# Reading an antibody interface on a DUF2203 protein

A histidine projects from a helix near the start of our target, a DUF2203 domain-containing protein from Terriglobus. The light chain (LC) of an antibody Fv meets this histidine, while the heavy chain (HC) covers neighbouring helical surface.

Target sequence: MRTFTLPEAHTLLPVLDSLLQRAQAAATVATTRENALRGLSQAIFLSGGLRVDLPEVARIKAEHAAAISEAKDTLEEISSIGVEVHDLAAGLLEFPFQLEDEIVMLCWLQGDKNITQWHKAEAGWDERQPLDDRFTRGDRPQ

Starting antibody: VH: QVQLVQSGAEVKKPGASVKVSCKAFGYTFTDYLIHWVRQAPGQGLEWVGWIITRSGVTNYAQKFQGRVTMTRDTSISTAYMELSRLRSDDTAVYYCARSEIIEQALDIWGQGTMVTVSS VL: DIQMTQSPSSVSASVGDRVTIACRASESIENLLNWYQQRPGKAPQLLIYAASSLQSGVPSRFSGSGSGTDFTLTINSLQPEDFATYYCQQTFVNEFTFGGGTKLEIK

The two are predicted to dock like this:
Amino acid sequence: MRTFTLPEAHTLLPVLDSLLQRAQAAATVATTRENALRGLSQAIFLSGGLRVDLPEVARIKAEHAAAISEAKDTLEEISSIGVEVHDLAAGLLEFPFQLEDEIVMLCWLQGDKNITQWHKAEAGWDERQPLDDRFTRGDRPQ
Amino acid sequence: QVQLVQSGAEVKKPGASVKVSCKAFGYTFTDYLIHWVRQAPGQGLEWVGWIITRSGVTNYAQKFQGRVTMTRDTSISTAYMELSRLRSDDTAVYYCARSEIIEQALDIWGQGTMVTVSS
Amino acid sequence: DIQMTQSPSSVSASVGDRVTIACRASESIENLLNWYQQRPGKAPQLLIYAASSLQSGVPSRFSGSGSGTDFTLTINSLQPEDFATYYCQQTFVNEFTFGGGTKLEIK
């Protein structure tokens, strides 16, 4: 498992923010196109099979598939850096960090300029704690 | 040898577009960011934006939003910057430079491309 | 946006002198500050990254210090090749803004 020092994680935030924004935008497009397809299906059903604009349906399906693929590829790029996406829509990221002899998770909220919280690997997001001096001493053993 | 080689000087009229290329040699192109930085004659450095070469995700300085497009072709290890609706104050040397993803220092720079915008 | 202010805008010095160039960020950027040297007619070159880390191949007479908002580049025992323009750059938030530059001239 890739781990990060606090400076390394901070260096990545501008890159991760841009990747998150692309994935979030792609996910929004995917949802919009999915809703449009659902609406068209309902209109066809309610009209008793009235004429369907097949080129428009094909275009919306293609845009939906492209958006799904873009979101997936972007999330895979974030994962390949070694960062975990806890919640894409909310922009919540977690960084594995070596705290003494255990791995913990640094927690970043999209929009924050720096990382201020952490939680134990077995804990959940709601059990985040503020960083303390142990996180800035990175090169000193206990 | 690690290097970035840019396309040659361009002379353009106001309202035109310019596309500058930046070809990478001697390293794995998709492991690094490519940034674009410009410098008007006698002036300082101005960050234009960067592209994540693996995914094509970009980030542009607000000043250039809507006029700049950064792209890349990973099959030939080349990044591009296109600037549209040129005006005389876009006259500058345009540099490409790389950084690691984890360390955003511009450790290798291209030689620069002079873009002159004049009537 | 984080604004980067360099001072002085120019400085005259002699070979052998010690020169200090300052860079101030409009808000904390931690240690995410780079220094570049640009000789006339050349592309910039990286000197220092992460405020104080010396880039490979850069002479040890260059050093950087600072964190938060106030940073300095120090050049000990100036050499003829050090007469150039120096730029700081923050990489804490997009946009990755540069300082206005400090021109170091021979006295």

Antibody residues carry HC or LC and are numbered sequentially along each chain; unprefixed residues belong to the target. All structures and outcomes here are computed predictions, so experiments might tell a different story. Each step is compared with the baseline, the best design so far.

## Step 1: Aspartate in place of HC Glu103

Problem: Is predicted binding impaired by this mutation?

Solution: No, it's preserved. Either acid at this CDR-H3 position only grazes Thr11, so shortening the side chain probably sacrifices little. The baseline stays.

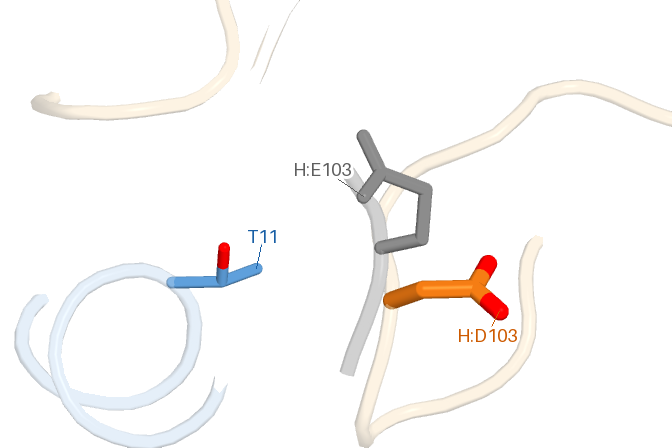
Aspartate (orange) in place of HC Glu103 (gray), with the target's Thr11 (blue). Only one of the repeated predictions is pictured each time, with dashes for its possible hydrogen bonds; a bond that most other predictions lack is treated as absent in the text.

## Step 2: Leucine in place of HC Gln104

Problem: What's the predicted effect on binding?

Solution: Negative. The CDR-H3 glutamine rests against Thr11, whereas the leucine variant cannot be placed reliably. A polar amide may suit the threonine's surroundings better than a hydrocarbon does. Glutamine is kept.

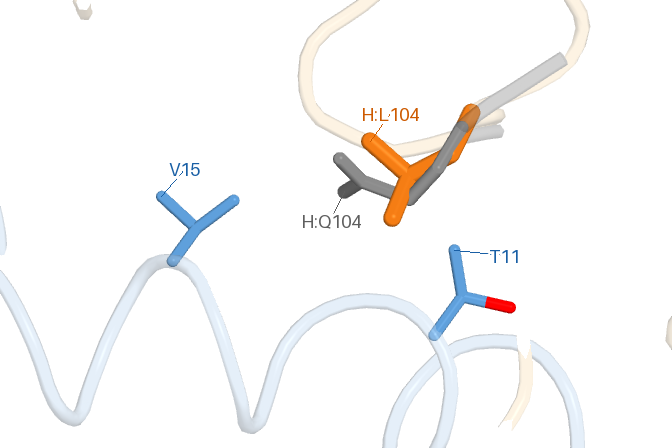
Leucine in place of HC Gln104, with Thr11 and Val15.

## Step 3: Valine in place of HC Leu33, histidine in place of HC Ser55, serine in place of HC Gln104

Problem: These mutations would impair recognition of the target. True?

Solution: True, predicted recognition is severely impaired. In the baseline, HC Leu33 brushes Val15, HC Ser55 hydrogen-bonds to Glu77 and through its backbone to Arg22, and HC Gln104 lies against Thr11. The variant has no dependable pose, so no single mutation can be blamed. All are dropped.

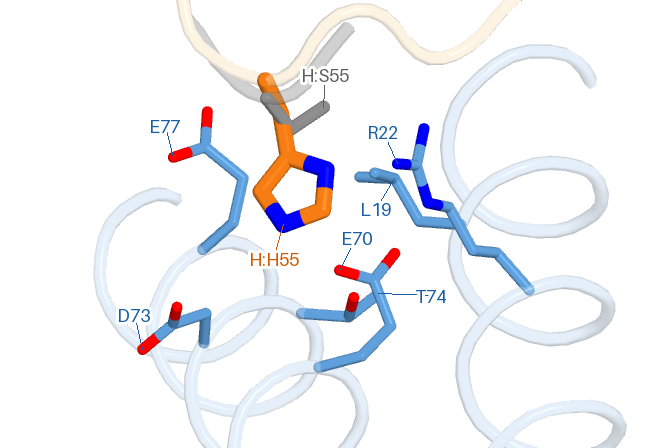
Histidine in place of HC Ser55, with target residues including Arg22, Asp73 and Glu77.

## Step 4: Tyrosine in place of HC Ile102

Problem: Can you tell how modelled binding shifts, if at all, with this tyrosine?

Solution: It shifts upward. Isoleucine at this CDR-H3 position contacts Glu8 and Leu12. Tyrosine leaves Glu8 but keeps Leu12, reaches Arg2, Phe4 and Ile81, and hydrogen-bonds to the Ile81 backbone. HC Ile101 also settles against Ile81, while HC Gln104 loosens from Thr11. In this setting, the wider reach of a ring with a polar tip plausibly explains the gain. This variant becomes the baseline.

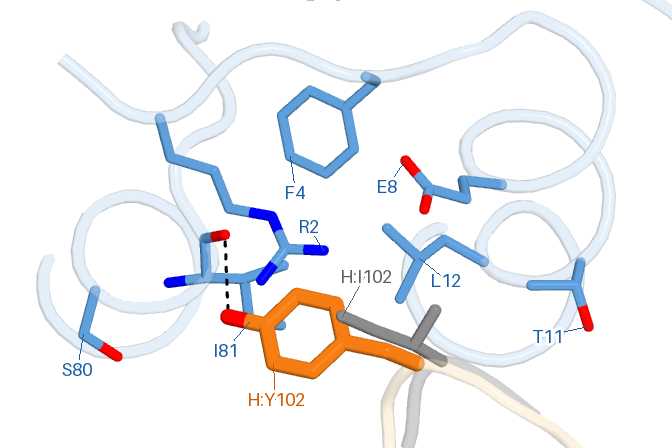
Tyrosine in place of HC Ile102, with target residues including Arg2, Phe4, Leu12 and Ile81.

## Step 5: Glutamine in place of HC Gly56

Problem: Is this variant expected to bind less or more avidly than the baseline?

Solution: About equally avidly. The CDR-H2 glycine hardly meets Arg22, while glutamine bonds to it through the antibody backbone. LC Asn94 also gains a hydrogen bond to the Pro14 backbone. These additions bring no clear advantage, and glycine stays.

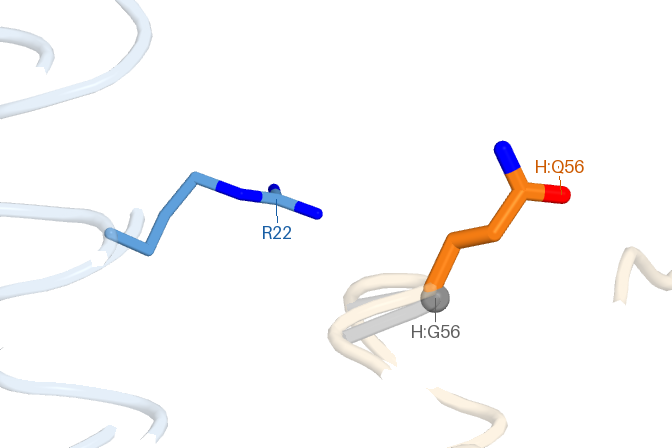
Glutamine in place of HC Gly56, with Arg22.

## Step 6: Tyrosine in place of LC Leu32

Problem: Is predicted binding impaired by this tyrosine?

Solution: Yes, greatly. Like leucine, it sits against His10 and Thr11 from CDR-L1, and it also reaches Arg140. HC Glu103 gains a salt bridge to Arg140, and HC Tyr102 a hydrogen bond to Arg2. However, HC Tyr102 loses Phe4 and its bond to Ile81, and HC Ile101 leaves Ile81. The bulkier ring may shift the antibody enough to unseat CDR-H3. Leucine stays.

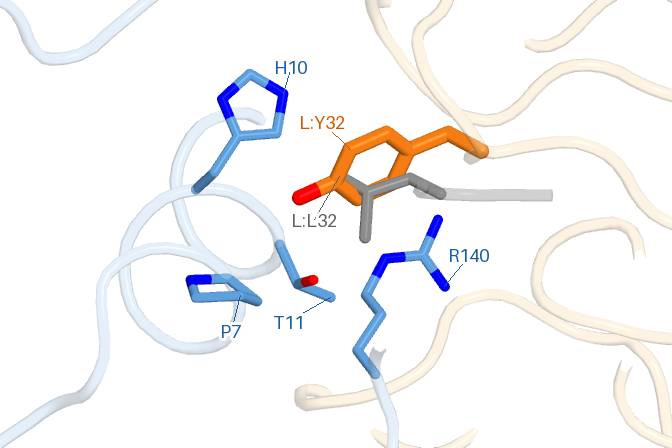
Tyrosine in place of LC Leu32, with Pro7, His10, Thr11 and Arg140.

## Step 7: Asparagine in place of HC Ser55, leucine in place of HC Tyr102, serine in place of HC Gln104

Problem: What's the computed effect of this trio on binding?

Solution: Negative, and strongly so. The mutations replace the serine bonded to Arg22 and Glu77, the tyrosine bonded to Ile81, and a glutamine skimming Thr11 and Val15. Disturbing two anchoring points together may be costly, but the new pose is too uncertain to tell. The baseline stands.

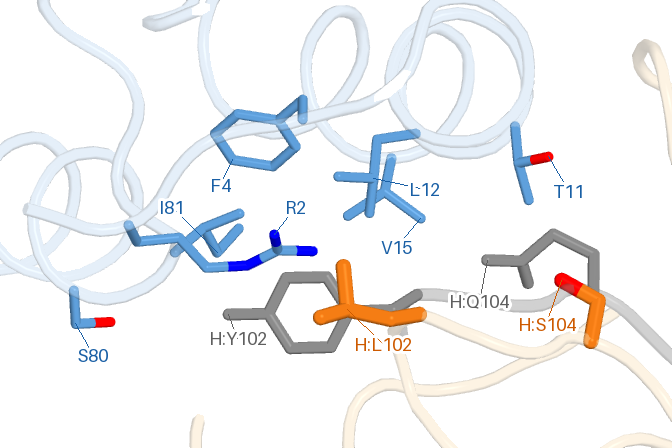
Leucine in place of HC Tyr102 and serine in place of HC Gln104, with target residues including Phe4, Thr11, Leu12 and Ile81.

## Step 8: Aspartate in place of LC Glu27, leucine in place of LC Glu30, tyrosine in place of LC Phe96

Problem: This combination would impair recognition. True?

Solution: True, modelled recognition falls sharply. In the baseline, LC Glu27 forms a salt bridge with Lys113, LC Glu30 hydrogen-bonds to His10, and LC Phe96 covers Pro14. Aspartate has less reach, leucine's side chain cannot hydrogen-bond, and tyrosine adds a hydroxyl at a nonpolar contact. Any of these could matter, but no trustworthy pose emerges. None is kept.

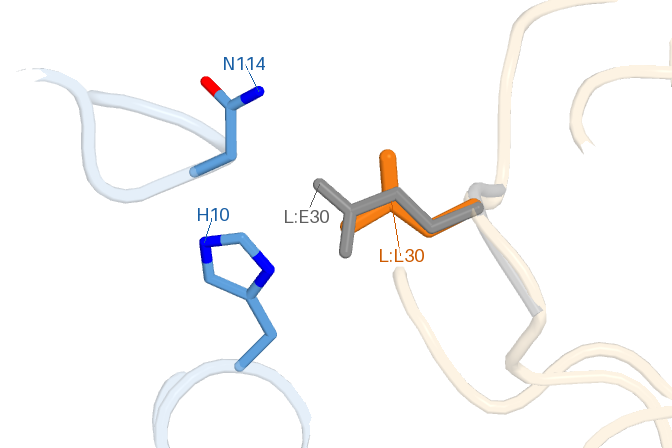
Leucine in place of LC Glu30, overlaid on the baseline pose, with His10 and Asn114.

## Step 9: Arginine in place of LC Phe92

Problem: How does predicted binding shift, if at all, with this arginine?

Solution: It shifts upward. The CDR-L3 phenylalanine simply leans on Lys113 and Asn114. Arginine lies against His10 and hydrogen-bonds to Asn114 and the Lys113 backbone, suggesting that this target loop suits a long hydrogen-bond donor. Nearby, LC Leu32 trades His10 for Pro7, the LC Thr91 backbone bonds to Thr11, and HC Gln104 regains its Thr11 packing. Arginine joins the baseline.

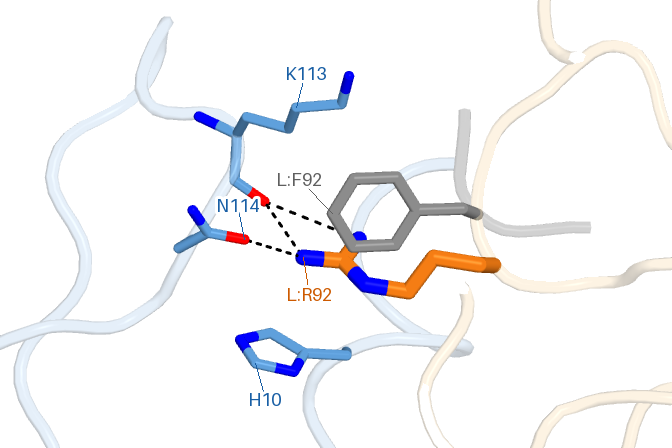
Arginine in place of LC Phe92, with His10, Lys113 and Asn114.

## Step 10: Proline in place of HC Val57, threonine in place of HC Ile101, isoleucine in place of LC Val93

Problem: Would you expect this variant to bind less or more avidly than the baseline?

Solution: About equally avidly, by prediction. Proline keeps Ser18 and Arg22 but loses Leu19, threonine loosens from Ile81, and isoleucine sits more closely against Lys113. The hydrogen bond to Ser18 passes from HC Asn59 to the HC Thr58 backbone. Gains and losses may cancel, and the baseline is unchanged.

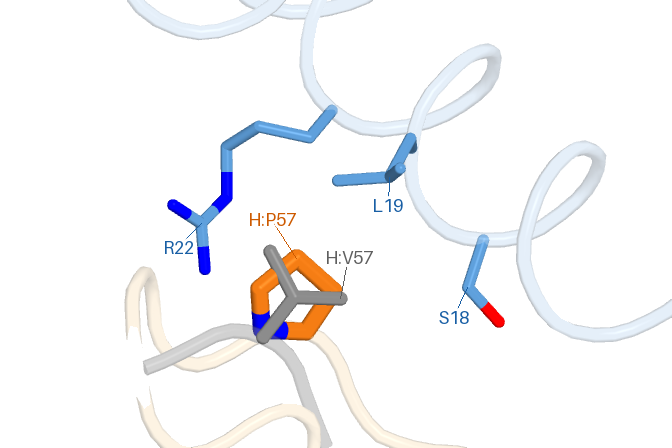
Proline in place of HC Val57, with Ser18, Leu19 and Arg22.

## Step 11: Isoleucine in place of HC Tyr102

Problem: Is computed binding impaired by returning to isoleucine?

Solution: No, it's preserved. Isoleucine gives up Ile81 and the hydrogen bond there, but now reaches Arg2 and Phe4 as well as Glu8 and Leu12. HC Gln104 exchanges its Thr11 packing for a bond to that residue's backbone, LC Thr91 adds a bond to Thr11, and HC Asn59 loses its bond to Ser18. Tyrosine's earlier advantage apparently depends on the surrounding interface. The baseline keeps tyrosine.

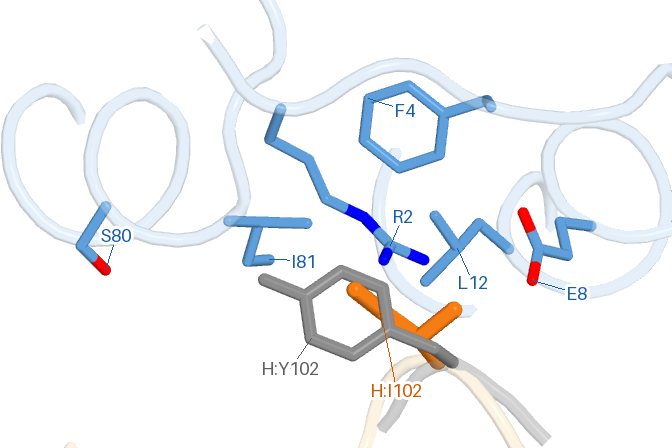
Isoleucine in place of HC Tyr102, with target residues including Arg2, Phe4, Glu8 and Leu12.

## Step 12: Serine in place of HC Gly56, arginine in place of LC Asn31, leucine in place of LC Arg92

Problem: What verdict describes the predicted effect on binding?

Solution: Negative, by a wide margin. Serine, like glycine, only skims Arg22. LC Arg31 gives up asparagine's Pro7 contact and scarcely reaches Asp139. LC Leu92 loses the His10 packing and the bonds to Lys113 and Asn114. LC Glu30 picks up a bond to Asn114, but the neighbouring gains of step 9 unravel. Losing LC Arg92 is a plausible cause, though it is not isolated here. The baseline stays.

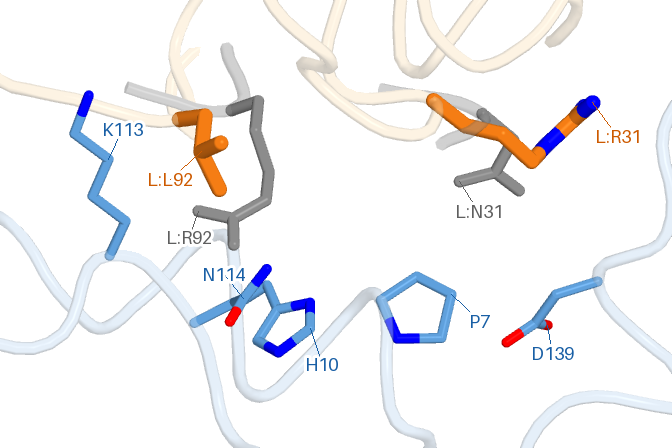
Leucine in place of LC Arg92 and arginine in place of LC Asn31, with Pro7, His10, Lys113, Asn114 and Asp139.

## Step 13: Glutamate in place of HC Ser55

Problem: This glutamate would impair recognition. True?

Solution: True, predicted recognition suffers badly. The small CDR-H2 serine bonds to Arg22 and Glu77. Glutamate loses those bonds and presses a negative charge against Asp73 and Glu77, making repulsion a likely cause. HC Arg54 also loses Glu77, HC Ile101 loses Ile81, and HC Tyr102 loses Phe4. Serine is retained.

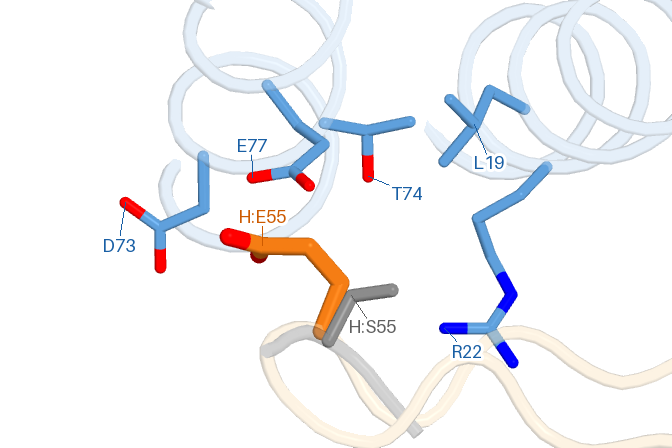
Glutamate in place of HC Ser55, with target residues including Arg22, Asp73 and Glu77.

## Step 14: Isoleucine in place of HC Tyr102, phenylalanine in place of LC Arg92, leucine in place of LC Phe96

Problem: Could you say how modelled binding shifts, if at all?

Solution: It shifts far downward, and the variant has no reliable pose. Two mutations restore starting residues, removing the side chains bonded to Ile81, Lys113 and Asn114. Only LC Leu96 distinguishes this sequence from the start, which hints that the phenylalanine ring on Pro14 helps seat the antibody. The baseline holds.

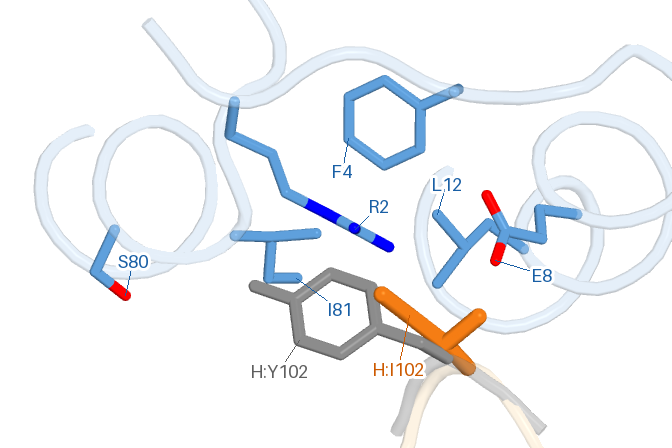
Isoleucine in place of HC Tyr102, with target residues including Phe4, Leu12 and Ile81.

## Step 15: Lysine in place of HC Arg54, tyrosine in place of LC Glu30, tyrosine in place of LC Arg92

Problem: May I ask whether this variant is predicted to bind less or more avidly than the baseline?

Solution: Less avidly. Lysine preserves the Glu77 contact, and both tyrosines touch His10. However, LC Tyr30 trades Pro7 for Leu6 and lacks the hydrogen bond to His10, while LC Tyr92 lacks those to Lys113 and Asn114. HC Asn59 also loses its bond to Ser18. Ring packing seems a poor substitute for these polar links, although the mutations cannot be judged separately. None is carried forward.

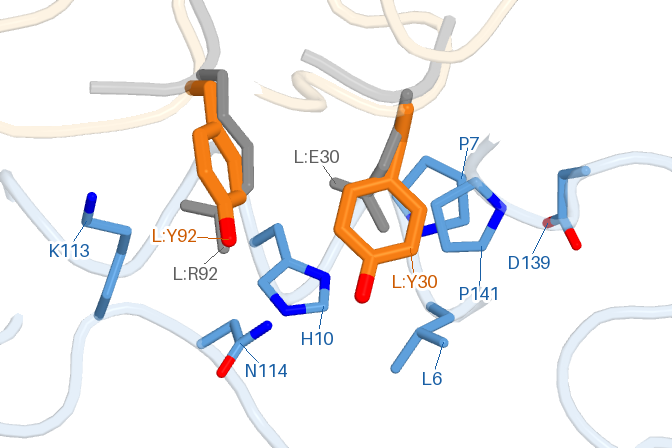
Tyrosines in place of LC Glu30 and LC Arg92, with target residues including Leu6, His10, Lys113 and Asn114.

## Step 16: Phenylalanine in place of HC Tyr102

Problem: Is predicted binding impaired by this phenylalanine?

Solution: Yes, impaired. The ring still contacts Arg2, Phe4, Leu12 and Ile81, but without the hydroxyl it cannot bond to the Ile81 backbone. An aromatic ring here seems to need that bond, whereas isoleucine manages without it, perhaps by fitting differently against Glu8. Tyrosine stays.

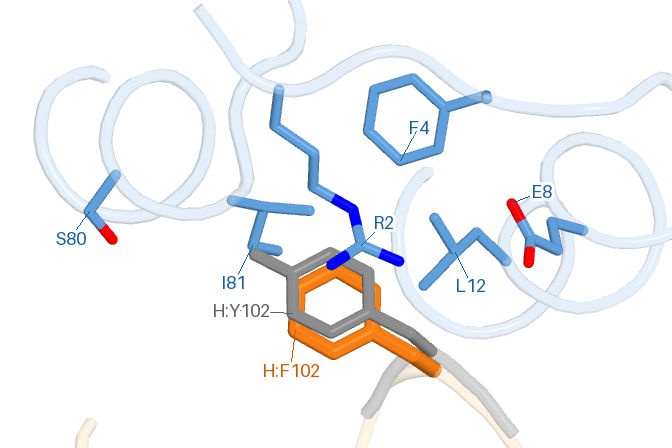
Phenylalanine in place of HC Tyr102, with target residues including Arg2, Phe4, Leu12 and Ile81.

## Step 17: Leucine in place of HC Ile52, isoleucine in place of HC Tyr102, glycine in place of LC Val93

Problem: What's the computed effect of these mutations on binding?

Solution: Positive. In CDR-H2, HC Leu52 keeps Leu19 and exchanges Val15 for Glu77. HC Ile102 leaves Ile81 and covers Arg2, Phe4, Glu8 and Leu12. In CDR-L3, valine's faint contact with Lys113 gives way to glycine's faint contact with Pro14. The HC Thr58 backbone takes over the Ser18 bond from HC Asn59, HC Gln104 swaps Thr11 packing for a bond to its backbone, and LC Asn94 loses its Pro14 packing.

Since isoleucine alone is neutral in step 11, the gain probably involves one or both of the other mutations, though the contacts do not show how. All three are kept.

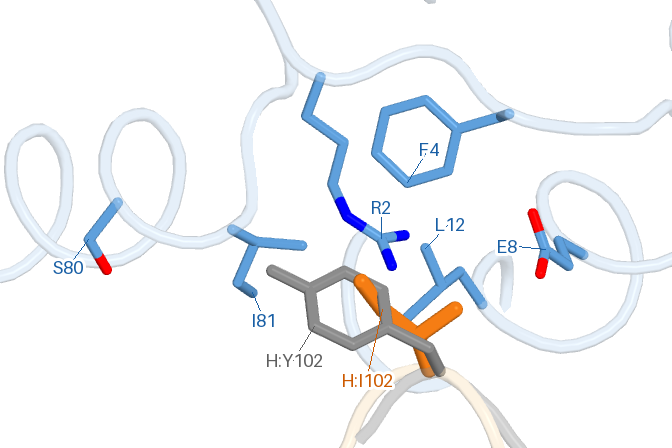
Isoleucine in place of HC Tyr102, with target residues including Arg2, Phe4, Glu8 and Leu12.

## What this target wants from a binder

Step 17 gives the best design overall, with predicted binding far better than the start's. It carries leucine in place of HC Ile52, arginine in place of LC Phe92 and glycine in place of LC Val93.

Final antibody: VH: QVQLVQSGAEVKKPGASVKVSCKAFGYTFTDYLIHWVRQAPGQGLEWVGWILTRSGVTNYAQKFQGRVTMTRDTSISTAYMELSRLRSDDTAVYYCARSEIIEQALDIWGQGTMVTVSS VL: DIQMTQSPSSVSASVGDRVTIACRASESIENLLNWYQQRPGKAPQLLIYAASSLQSGVPSRFSGSGSGTDFTLTINSLQPEDFATYYCQQTRGNEFTFGGGTKLEIK

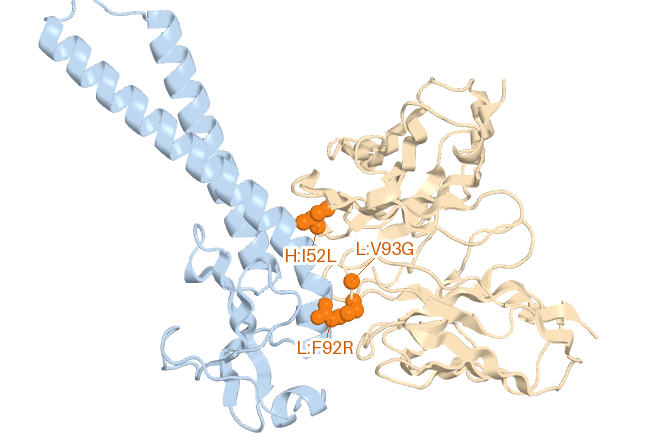
The whole final complex, with the target pale blue, the antibody pale orange and side chains that differ from the start as orange spheres.

Around His10 and the Lys113–Asn114 loop, the predictions favor polar partners. LC Arg92 has the clearest support, accompanied by LC Glu30 at His10 and LC Glu27 at Lys113. Near Thr11, they favor a modestly sized LC Leu32 and a polar HC Gln104.

The patch around Phe4 and Leu12 accepts isoleucine or tyrosine at HC position 102, depending on context. Nonpolar HC Trp50, HC Leu52 and HC Val57 cover the helix from Pro14 to Arg22, while the small, neutral HC Ser55 bonds to Arg22 and Glu77.

The predictions disfavor glutamate at HC position 55, tyrosine at LC position 32, leucine at HC position 104 and phenylalanine at HC position 102. On the less direct evidence of combined mutations, they also favor keeping LC Phe96 and preserving the light chain's hydrogen bonds around His10.